Scientist: Which surface of the target does this antibody Fv cover?

Colleague: It covers a stretch of strands and the neighbouring helices of a PqqD family protein from Priestia, a surface that mixes hydrophobic and charged side chains. Nothing here is measured: the structures and all effects on binding are computed.

Scientist: The target sequence is: MTSYIQKGGYEVMEVDSEWVVLNPQAYTVTTLNEVGGYCWKVIENKKTLAEIIKAVAAYYNTEAELIKGDIQHFLNKLIDCGLVEQYAS

The starting Fv, numbered sequentially along each chain, is: VH: EVQLVESGAEVKKPGSSVKVSCKASGDTSSIYAYSWVRQAPGQGLEWMGGIISNFGLINYAQKFQGRVTITADESTSTAYMELSSLRSEDTAVYYCARDGPRDGKRDLEYIAMGVWGQGTTVTVSS VL: QSALTQPASVSGSLGQSVTISCTGSSSNIGLLKYVSWYQQHPGKAPNLMIYDNNRPSGVSNRFSGSKSGNTASLTISGLQAEDEADYYCSSPADYDYLVFGGGTKLTVL

Structure prediction before any mutation:
């Protein structure tokens, strides 16, 4: 079972339903649109993949099966960007 | 079968901005990682930044941060790159690219740019 | 100036093998984990040849990638005239999400 959480040490701003994430050590800026930002917000606290998919599906009133592949790919990208940590059990 | 078609060549004056479009056709129903890469005459490739479609995750190369803006219009499957405060050193071919080959290995990775546009020549001269 | 170092040029004879190296800096230790290689002929867009030591469908098995420590290698066996091109490695880097090497011009003799 794999869980996900935002990595600490970033400064985060929400502007008009978009997110700006600043890495003050690297001076890099990452932005997220409304959908990406909601996924990011859901994992302020540790969540499993199933919990993330359920939260996103409920928020956008869609079917979990339709989005689960996209959510998994997006989480992997956030890990590669250094914004998210994953924990295996 | 996926094609990336970029906007036409541009001639710009120093201090102005340029906005290049990249329209995807074919299989556009999934999320993809799009990149902008430029190449000045006789020079190597430079990655400028990229976007993850539908989630709007945008990353910029440090060199271009502050001058480049990447956006997308999901309804038309079109990505845009705008470069401001142009200088003669910005004369280059600007490519858009997309991740592929989509085999479960390195999907959605900028390093796996399997589909490329034809390139847009931008000339900055006074 | 790139975080990835490639030789400026390499050469090989028809039918032989050649290896192009790509070395990451010490600040990129661990960041050269995912290395891709692109081929570019004059006036053309780059073409993906290798990604994370895998070969895309349609790319000849004469092209192979390998990695050891902080150095990646592209090996081209059975050199053909059309292999004459520029070759670029790429990988993630600490302060950028993707960088290219400076490029290597391959000449087929």
């Amino acid at each position: 079972m794999t869980s996900y959480i935002q990595k600490g040490g970033y400064e985060v701003m929400e502007v008009d339903s978009e997110w700006v994430v600043l890495n003050p050590q690297a001076y890099t800026v990452t932005t997220l649109n409304e959908v990406g930002g909601y996924c990011w917000k859901v994992i302020e606290n540790k969540k499993t993949l199933a919990e993330i998919i359920k939260a996103v599906a409920a928020y956008y009133n869609t079917e979990a099966e339709l989005i689960k592949g996209d959510i998994q790919h997006f989480l992997n990208k956030l890990i590669d960007c250094g914004l998210v940590e994953q924990y295996a059990s | 079968e996926v094609q990336l078609v970029e906007s036409g060549a541009e001639v710009k004056k120093p201090g102005s901005s340029v906005k290049v479009s990249c329209k995807a056709s074919g299989d556009t129903s999934s999320i993809y990682a799009y990149s902008w890469v430029r190449q000045a005459p006789g020079q190597g490739l430079e990655w400028m930044g990229g976007i993850i479609s539908n989630f709007g995750l945008i990353n910029y190369a440090q060199k271009f941060q502050g001058r480049v803006t990447i956006t997308a219009d999901e309804s038309t499957s079109t990505a845009y790159m705008e470069l401001s405060s142009l200088r003669s050193e910005d004369t280059a071919v600007y490519y858009c690219a997309r991740d592929g080959p989509r085999d479960g290995k390195r999907d959605l990775e900028y390093i796996a740019m399997g589909v490329w546009g034809q390139g847009t020549t931008v000339t900055v001269s006074s | 100036q790139s975080a990835l170092t490639q030789p400026a040029s390499v050469s090989g004879s028809l039918g032989q093998s050649v290896t192009i190296s790509c070395t990451g800096s010490s600040s990129n230790i661990g960041l050269l984990k995912y290395v891709s290689w692109y081929q570019q002929h004059p006036g053309k867009a780059p073409n993906l040849m290798i990604y994370d030591n895998n070969r895309p469908s349609g790319v000849s098995n004469r092209f192979s990638g390998s990695k050891s420590g902080n150095t990646a290698s592209l090996t081209i066996s059975g050199l053909q005239a059309e292999d004459e091109a520029d070759y670029y490695c790429s990988s993630p880097a600490d302060y950028d999400y993707l960088v290219f090497g400076g490029g290597t011009k391959l000449t087929v003799l």

What does VH Phe55Tyr do?

Colleague: VH Phe55, in CDR-H2, nestles against target Val35, Gly36, Cys39, Asp70, Ile71 and Phe74, and shares a backbone hydrogen bond with Asn33. With tyrosine, predicted affinity decreases. No reliable pose emerges, but the added hydroxyl may be hard to bury in this largely nonpolar pocket. The starting design remains the parent, the one we build on and compare against.

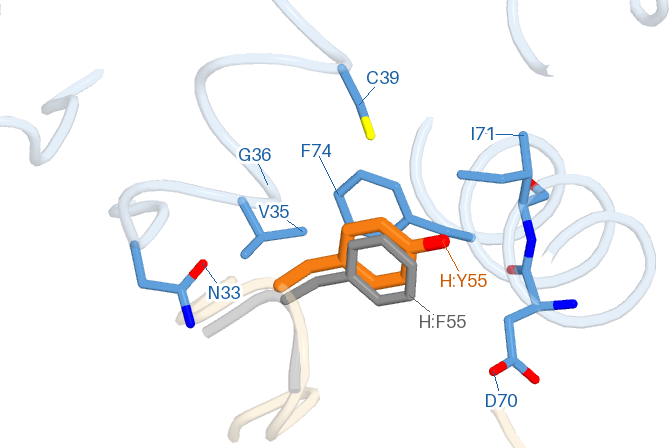
VH Phe55Tyr, with the old side chain gray, the new one orange, and target residues including Val35, Ile71 and Phe74 blue. Throughout, dashed lines are the polar contacts of just the one model drawn; the text goes by what most predictions agree on, which may be fewer bonds.

Scientist: And next door, VH Gly56Gln?

Colleague: The glycine only grazes target Thr31, Leu32 and Asn33. This design underperforms in silico, and its placement is uncertain. Perhaps the loop has no room for a side chain, or needs glycine's backbone flexibility.

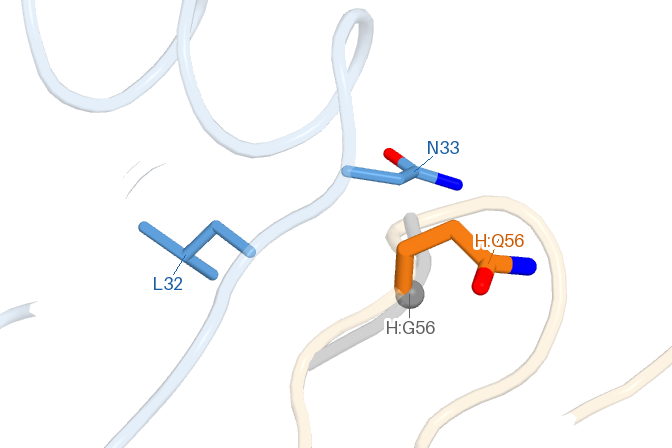
VH Gly56Gln beside target Leu32 and Asn33.

Scientist: What about VH Phe55Ile together with VH Tyr110Gln?

Colleague: VH Phe55 fills that pocket, while VH Tyr110, in CDR-H3, rests on target Lys77. The predicted effect is negative. There is no trustworthy pose, and losing either aromatic ring could be responsible.

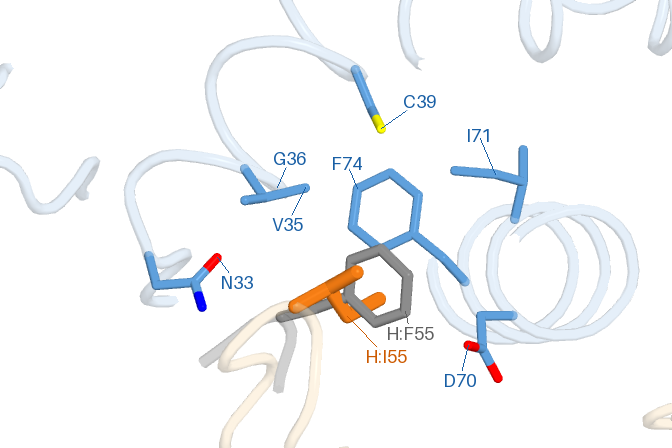
VH Phe55Ile among target residues including Val35, Cys39, Ile71 and Phe74.

Scientist: How does VH Gly56Tyr fare?

Colleague: It replaces the same glycine that skims target Thr31 to Asn33. The modelled interaction gets weaker, again without a dependable pose. That two quite different side chains both fall short suggests a need for glycine's size or flexibility.

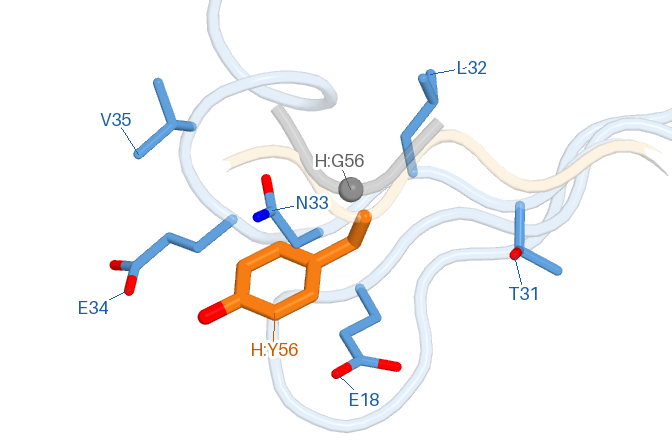
VH Gly56Tyr near target Glu18 and Thr31 through Val35.

Scientist: What happens with VH Glu109Asp?

Colleague: This CDR-H3 glutamate sits near target Asp80, another negative charge. Predicted affinity decreases. The new contacts are unclear, but aspartate shortens the side chain while keeping the charge, so it may not relieve any repulsion.

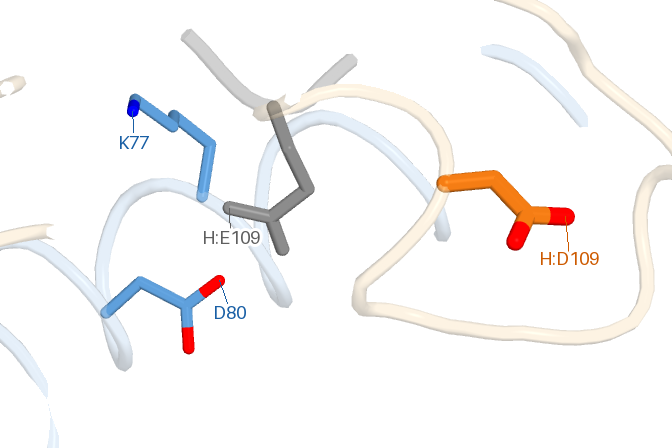
VH Glu109Asp with target Lys77 and Asp80.

Scientist: And VH Leu57Tyr?

Colleague: The leucine, in CDR-H2, lies against target Thr30, Leu32, Phe74 and Leu78. Tyrosine underperforms in silico, so the parent is still the starting design. The binding geometry is unresolved, though a rigid ring with a polar tip may fit poorly in this hydrophobic patch.

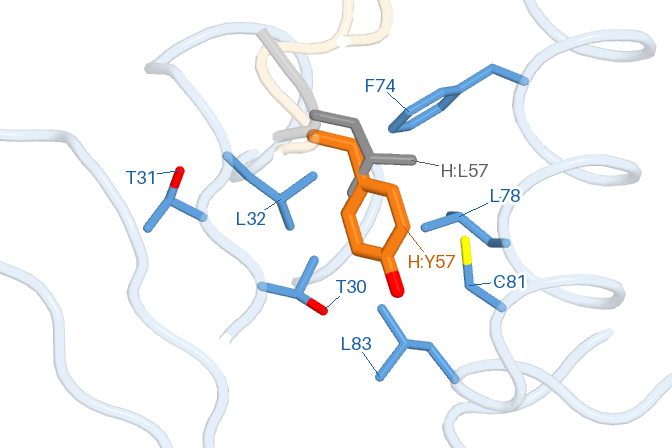
VH Leu57Tyr with target residues including Thr30, Leu32, Phe74 and Leu78.

Scientist: What comes of pairing VH Tyr110Arg with VH Ile111Tyr?

Colleague: VH Tyr110 leans on target Lys77, and VH Ile111 has no consistent target contact. Predicted affinity increases, and both replacements enter the parent. VH Arg110 contacts target Asn76 and forms a salt bridge with Asp80, while VH Tyr111 just brushes target His73. VL Tyr97 also gains contact with target Asp80. The charge pairing is a plausible reason, but this design cannot separate the two replacements.

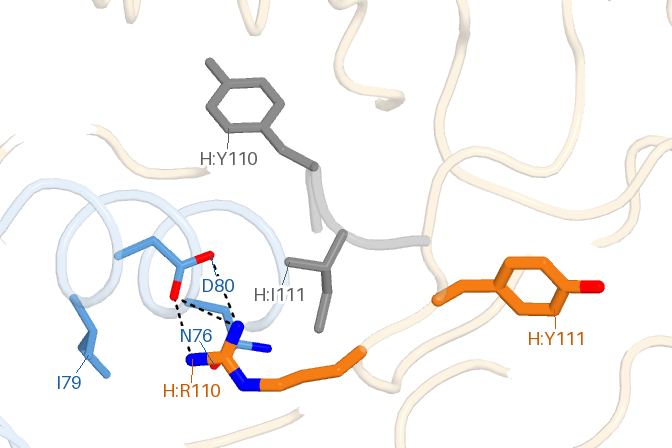
VH Tyr110Arg and VH Ile111Tyr with target Asn76, Ile79 and Asp80.

Scientist: On the light chain, what does VL Tyr97Trp do?

Colleague: This CDR-L3 tyrosine touches target Lys77, Asp80 and Cys81. The modelled interaction gets much stronger, making this design the parent. Tryptophan stays against target Lys77 and Cys81 and hydrogen bonds to the Lys77 backbone. Elsewhere, VH Leu108 gains a backbone hydrogen bond with target His73. The broader ring, with its NH donor, probably suits this part of the helix better.

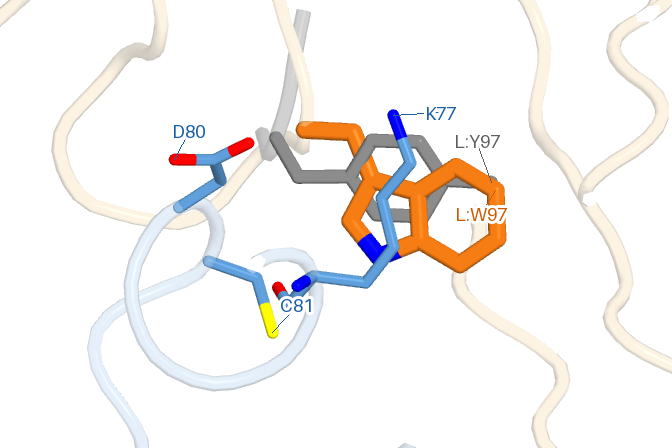
VL Tyr97Trp beside target Lys77, Asp80 and Cys81.

Scientist: What about VH Leu108Gln?

Colleague: Besides making that backbone bond, this CDR-H3 leucine sits against target Gly69 and His73. The replacement has a negative predicted effect. Glutamine finds no lasting target contact. VH Ala33 loses a backbone hydrogen bond with target His73, and VH Asp99 trades packing against that histidine for a hydrogen bond. A polar amide may prefer water to the surface leucine covers.

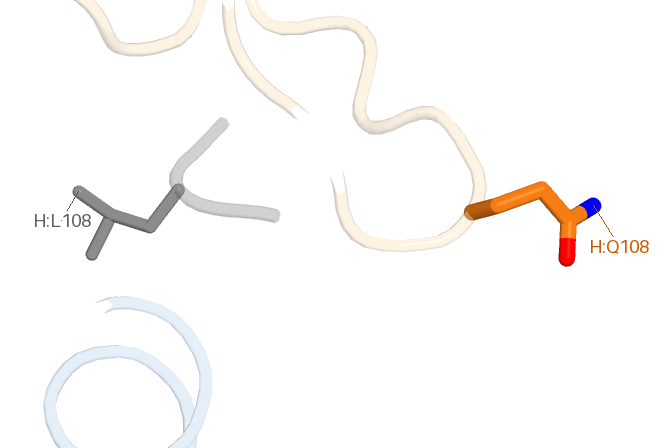
VH Leu108Gln, with no target residue near enough to be drawn.

Scientist: And VH Leu108Ile?

Colleague: Against the parent, with its leucine on target Gly69 and His73, this design underperforms in silico. Isoleucine keeps the packing and backbone bond at His73 but misses Gly69, and the salt bridge from VH Arg110 to target Asp80 disappears. Shape seems to matter here as well as hydrophobicity, so leucine stays.

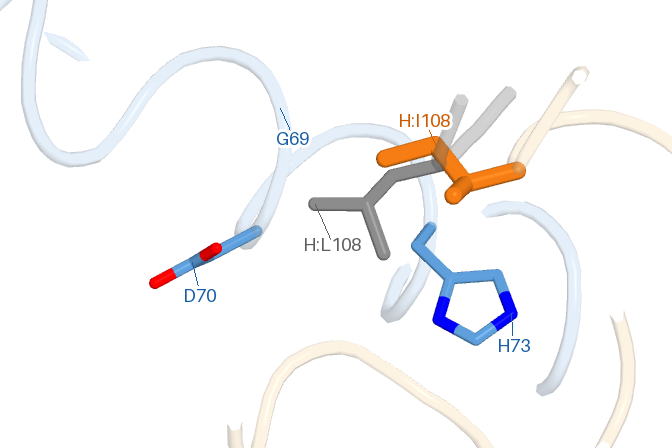
VH Leu108Ile with target Gly69, Asp70 and His73.

Scientist: How do VH Leu57Thr and VL Asp94His do together?

Colleague: In this parent, VH Leu57 contacts target Leu32, Phe74 and Leu78, while VL Asp94, in CDR-L3, only skirts target Asp80, Cys81 and Gly82. Predicted affinity decreases sharply, and the complex has no reliable arrangement. Threonine may be too short and polar for the hydrophobic patch, but the histidine could also contribute.

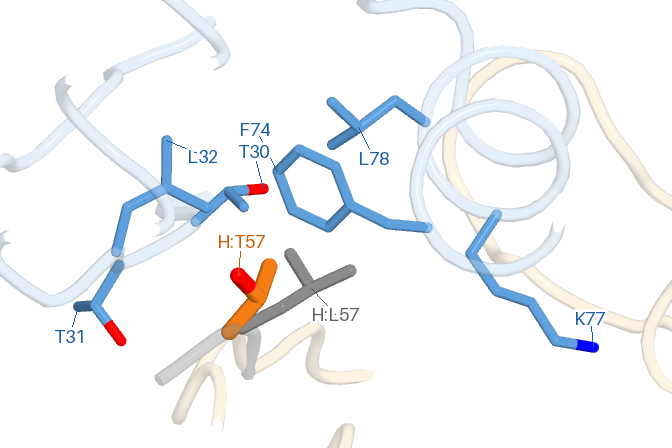
VH Leu57Thr with target residues including Leu32, Phe74 and Leu78.

Scientist: What does VH Leu57Met give?

Colleague: It replaces that same leucine on target Leu32, Phe74 and Leu78. The design outperforms the parent in silico and takes its place. Methionine keeps those contacts and adds target Thr30 and Lys77. Nearby, VH Ile52 now meets target Phe74, and VH Asn59 settles against target Thr30. A flexible, unbranched hydrophobic chain probably follows this surface more closely.

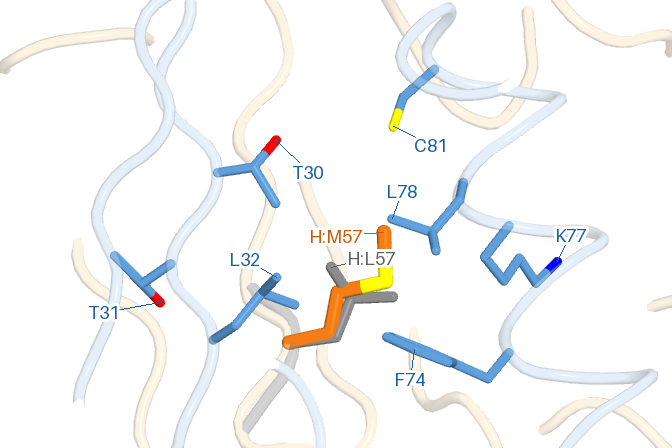
VH Leu57Met with target residues including Thr30, Leu32, Phe74, Lys77 and Leu78.

Scientist: And VL Lys33Arg?

Colleague: This CDR-L1 lysine makes no persistent contact with the target. The modelled interaction gets weaker. Arginine only just reaches target Ile79, and the contacts do not explain the loss.

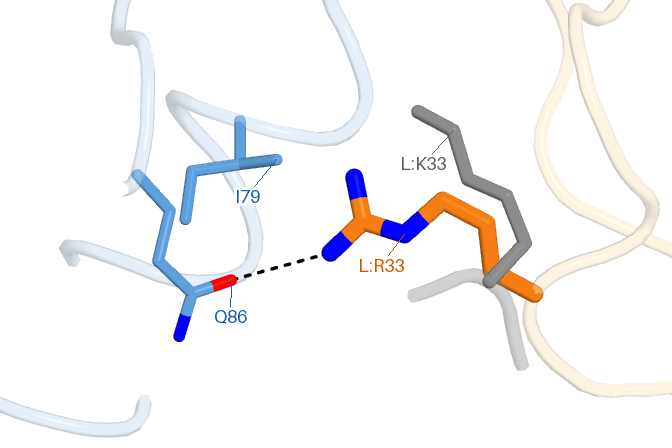
VL Lys33Arg near target Ile79 and Gln86.

Scientist: What happens with VH Arg110Gln?

Colleague: The arginine lies against target Asn76 and pairs with Asp80. The predicted effect is strongly negative. Glutamine holds no steady contact, and VH Ala33 loses its backbone bond with target His73. As a single replacement, this supports a role for the arginine itself, probably through its charge and reach.

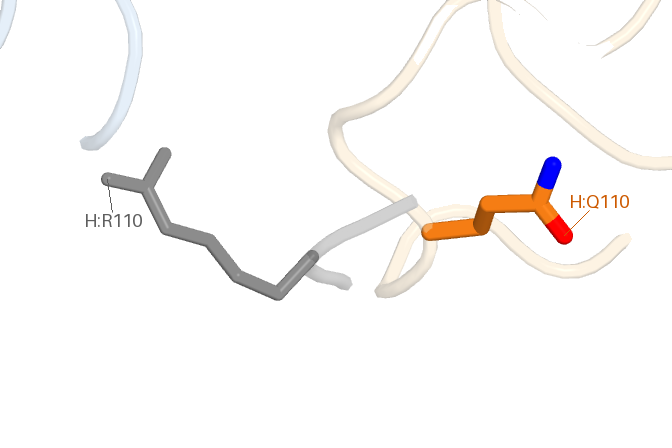
VH Arg110Gln, with no target residue within drawing range.

Scientist: How about VH Glu109Asn?

Colleague: In the current parent, the glutamate merely grazes target Asn76. Predicted affinity decreases greatly. Asparagine has no stable target contact, the contacts around target His73 rearrange, and VH Gly56 loses a backbone hydrogen bond with target Thr31. Aspartate and asparagine are both shorter than glutamate, so its length may help shape the loop. Its direct contacts do not account for a loss this large.

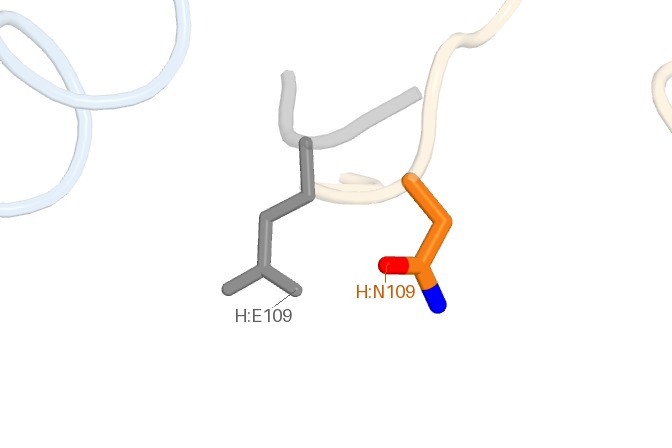
VH Glu109Asn, with no target residue close enough to appear.

Scientist: What does VL Trp97Phe do?

Colleague: Here the tryptophan rests on target Lys77, without the hydrogen bond seen earlier. The modelled interaction gets much weaker. Phenylalanine touches target Lys77 and Cys81, but the backbone bond between VH Ala33 and target His73 is lost. Since tyrosine and phenylalanine both trail tryptophan, the larger ring may matter more than any one hydrogen bond.

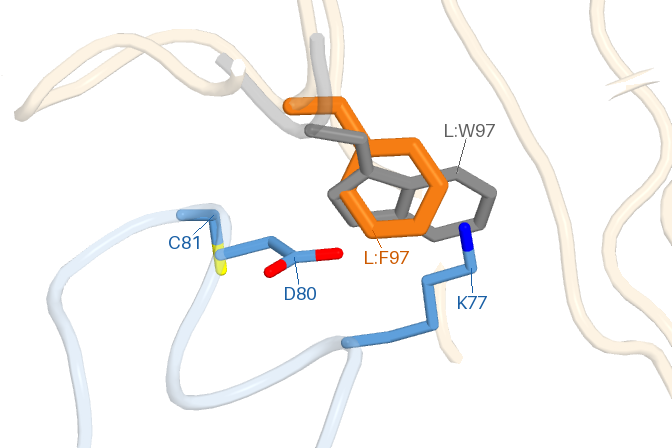
VL Trp97Phe beside target Lys77, Asp80 and Cys81.

Scientist: And VH Ile52Leu combined with VL Lys33Arg?

Colleague: VH Ile52, in CDR-H2, contacts target Phe74 and Lys77, while VL Lys33 has no regular partner on the target. The design underperforms in silico by a wide margin. The leucine keeps Phe74 but loses Lys77, and the arginine hydrogen bonds to the backbone of target Ile79. VH Ile31 leaves target Asp70, and VH Ala33 and VH Gly56 lose their backbone bonds to the target. VL Lys33Arg alone costs less, which suggests that the leucine adds to the loss.

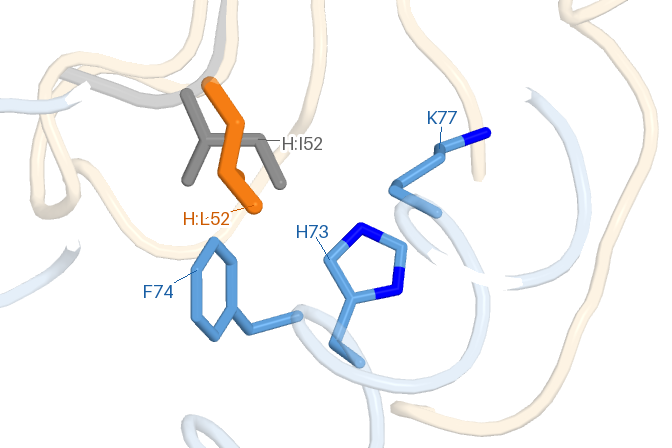
VH Ile52Leu with target His73, Phe74 and Lys77.

Scientist: Which design comes out best overall?

Colleague: The one carrying VH Leu57Met, VH Tyr110Arg, VH Ile111Tyr and VL Tyr97Trp. It far outperforms the starting design in silico, and its interface is predicted with confidence.

Its sequence is: VH: EVQLVESGAEVKKPGSSVKVSCKASGDTSSIYAYSWVRQAPGQGLEWMGGIISNFGMINYAQKFQGRVTITADESTSTAYMELSSLRSEDTAVYYCARDGPRDGKRDLERYAMGVWGQGTTVTVSS VL: QSALTQPASVSGSLGQSVTISCTGSSSNIGLLKYVSWYQQHPGKAPNLMIYDNNRPSGVSNRFSGSKSGNTASLTISGLQAEDEADYYCSSPADYDWLVFGGGTKLTVL

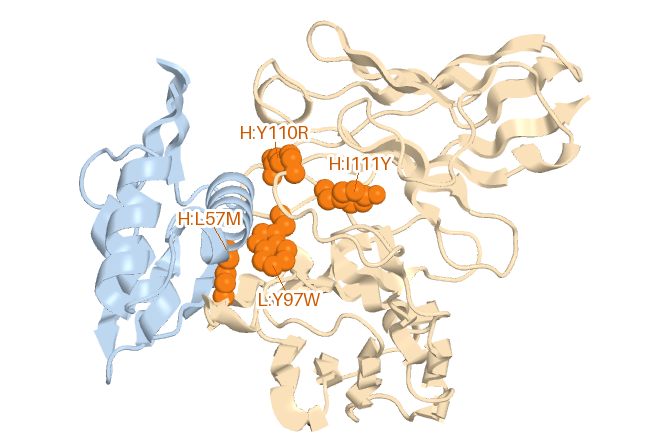
The whole final complex, with the target pale blue, the binder pale orange, and side chains that differ from the start as orange spheres.

Scientist: So what does this target want from a binder?

Colleague: The predictions favor a CDR-H2 that makes backbone hydrogen bonds with target Thr31 and Asn33 and covers the hydrophobic surface around Phe74. That means a nonpolar aromatic ring at VH Phe55, no side chain at VH Gly56, a flexible hydrophobic chain at VH Met57, and probably the branching of VH Ile52.

Along the target helix, they favor VH Leu108 against Gly69 and His73, the large ring of VL Trp97 on Lys77, and the long, positive VH Arg110 opposite Asp80. Modelled salt bridges from VH Asp99 to target Lys77 and from VH Arg106 to target Asp70 extend that charge matching, though no replacement tests them.

They argue against adding polar groups at the hydrophobic contacts, enlarging VH Gly56, shrinking VL Trp97 or neutralizing VH Arg110. They also favor keeping VH Glu109 and VL Lys33, where even conservative replacements lower predicted affinity despite little direct contact with the target.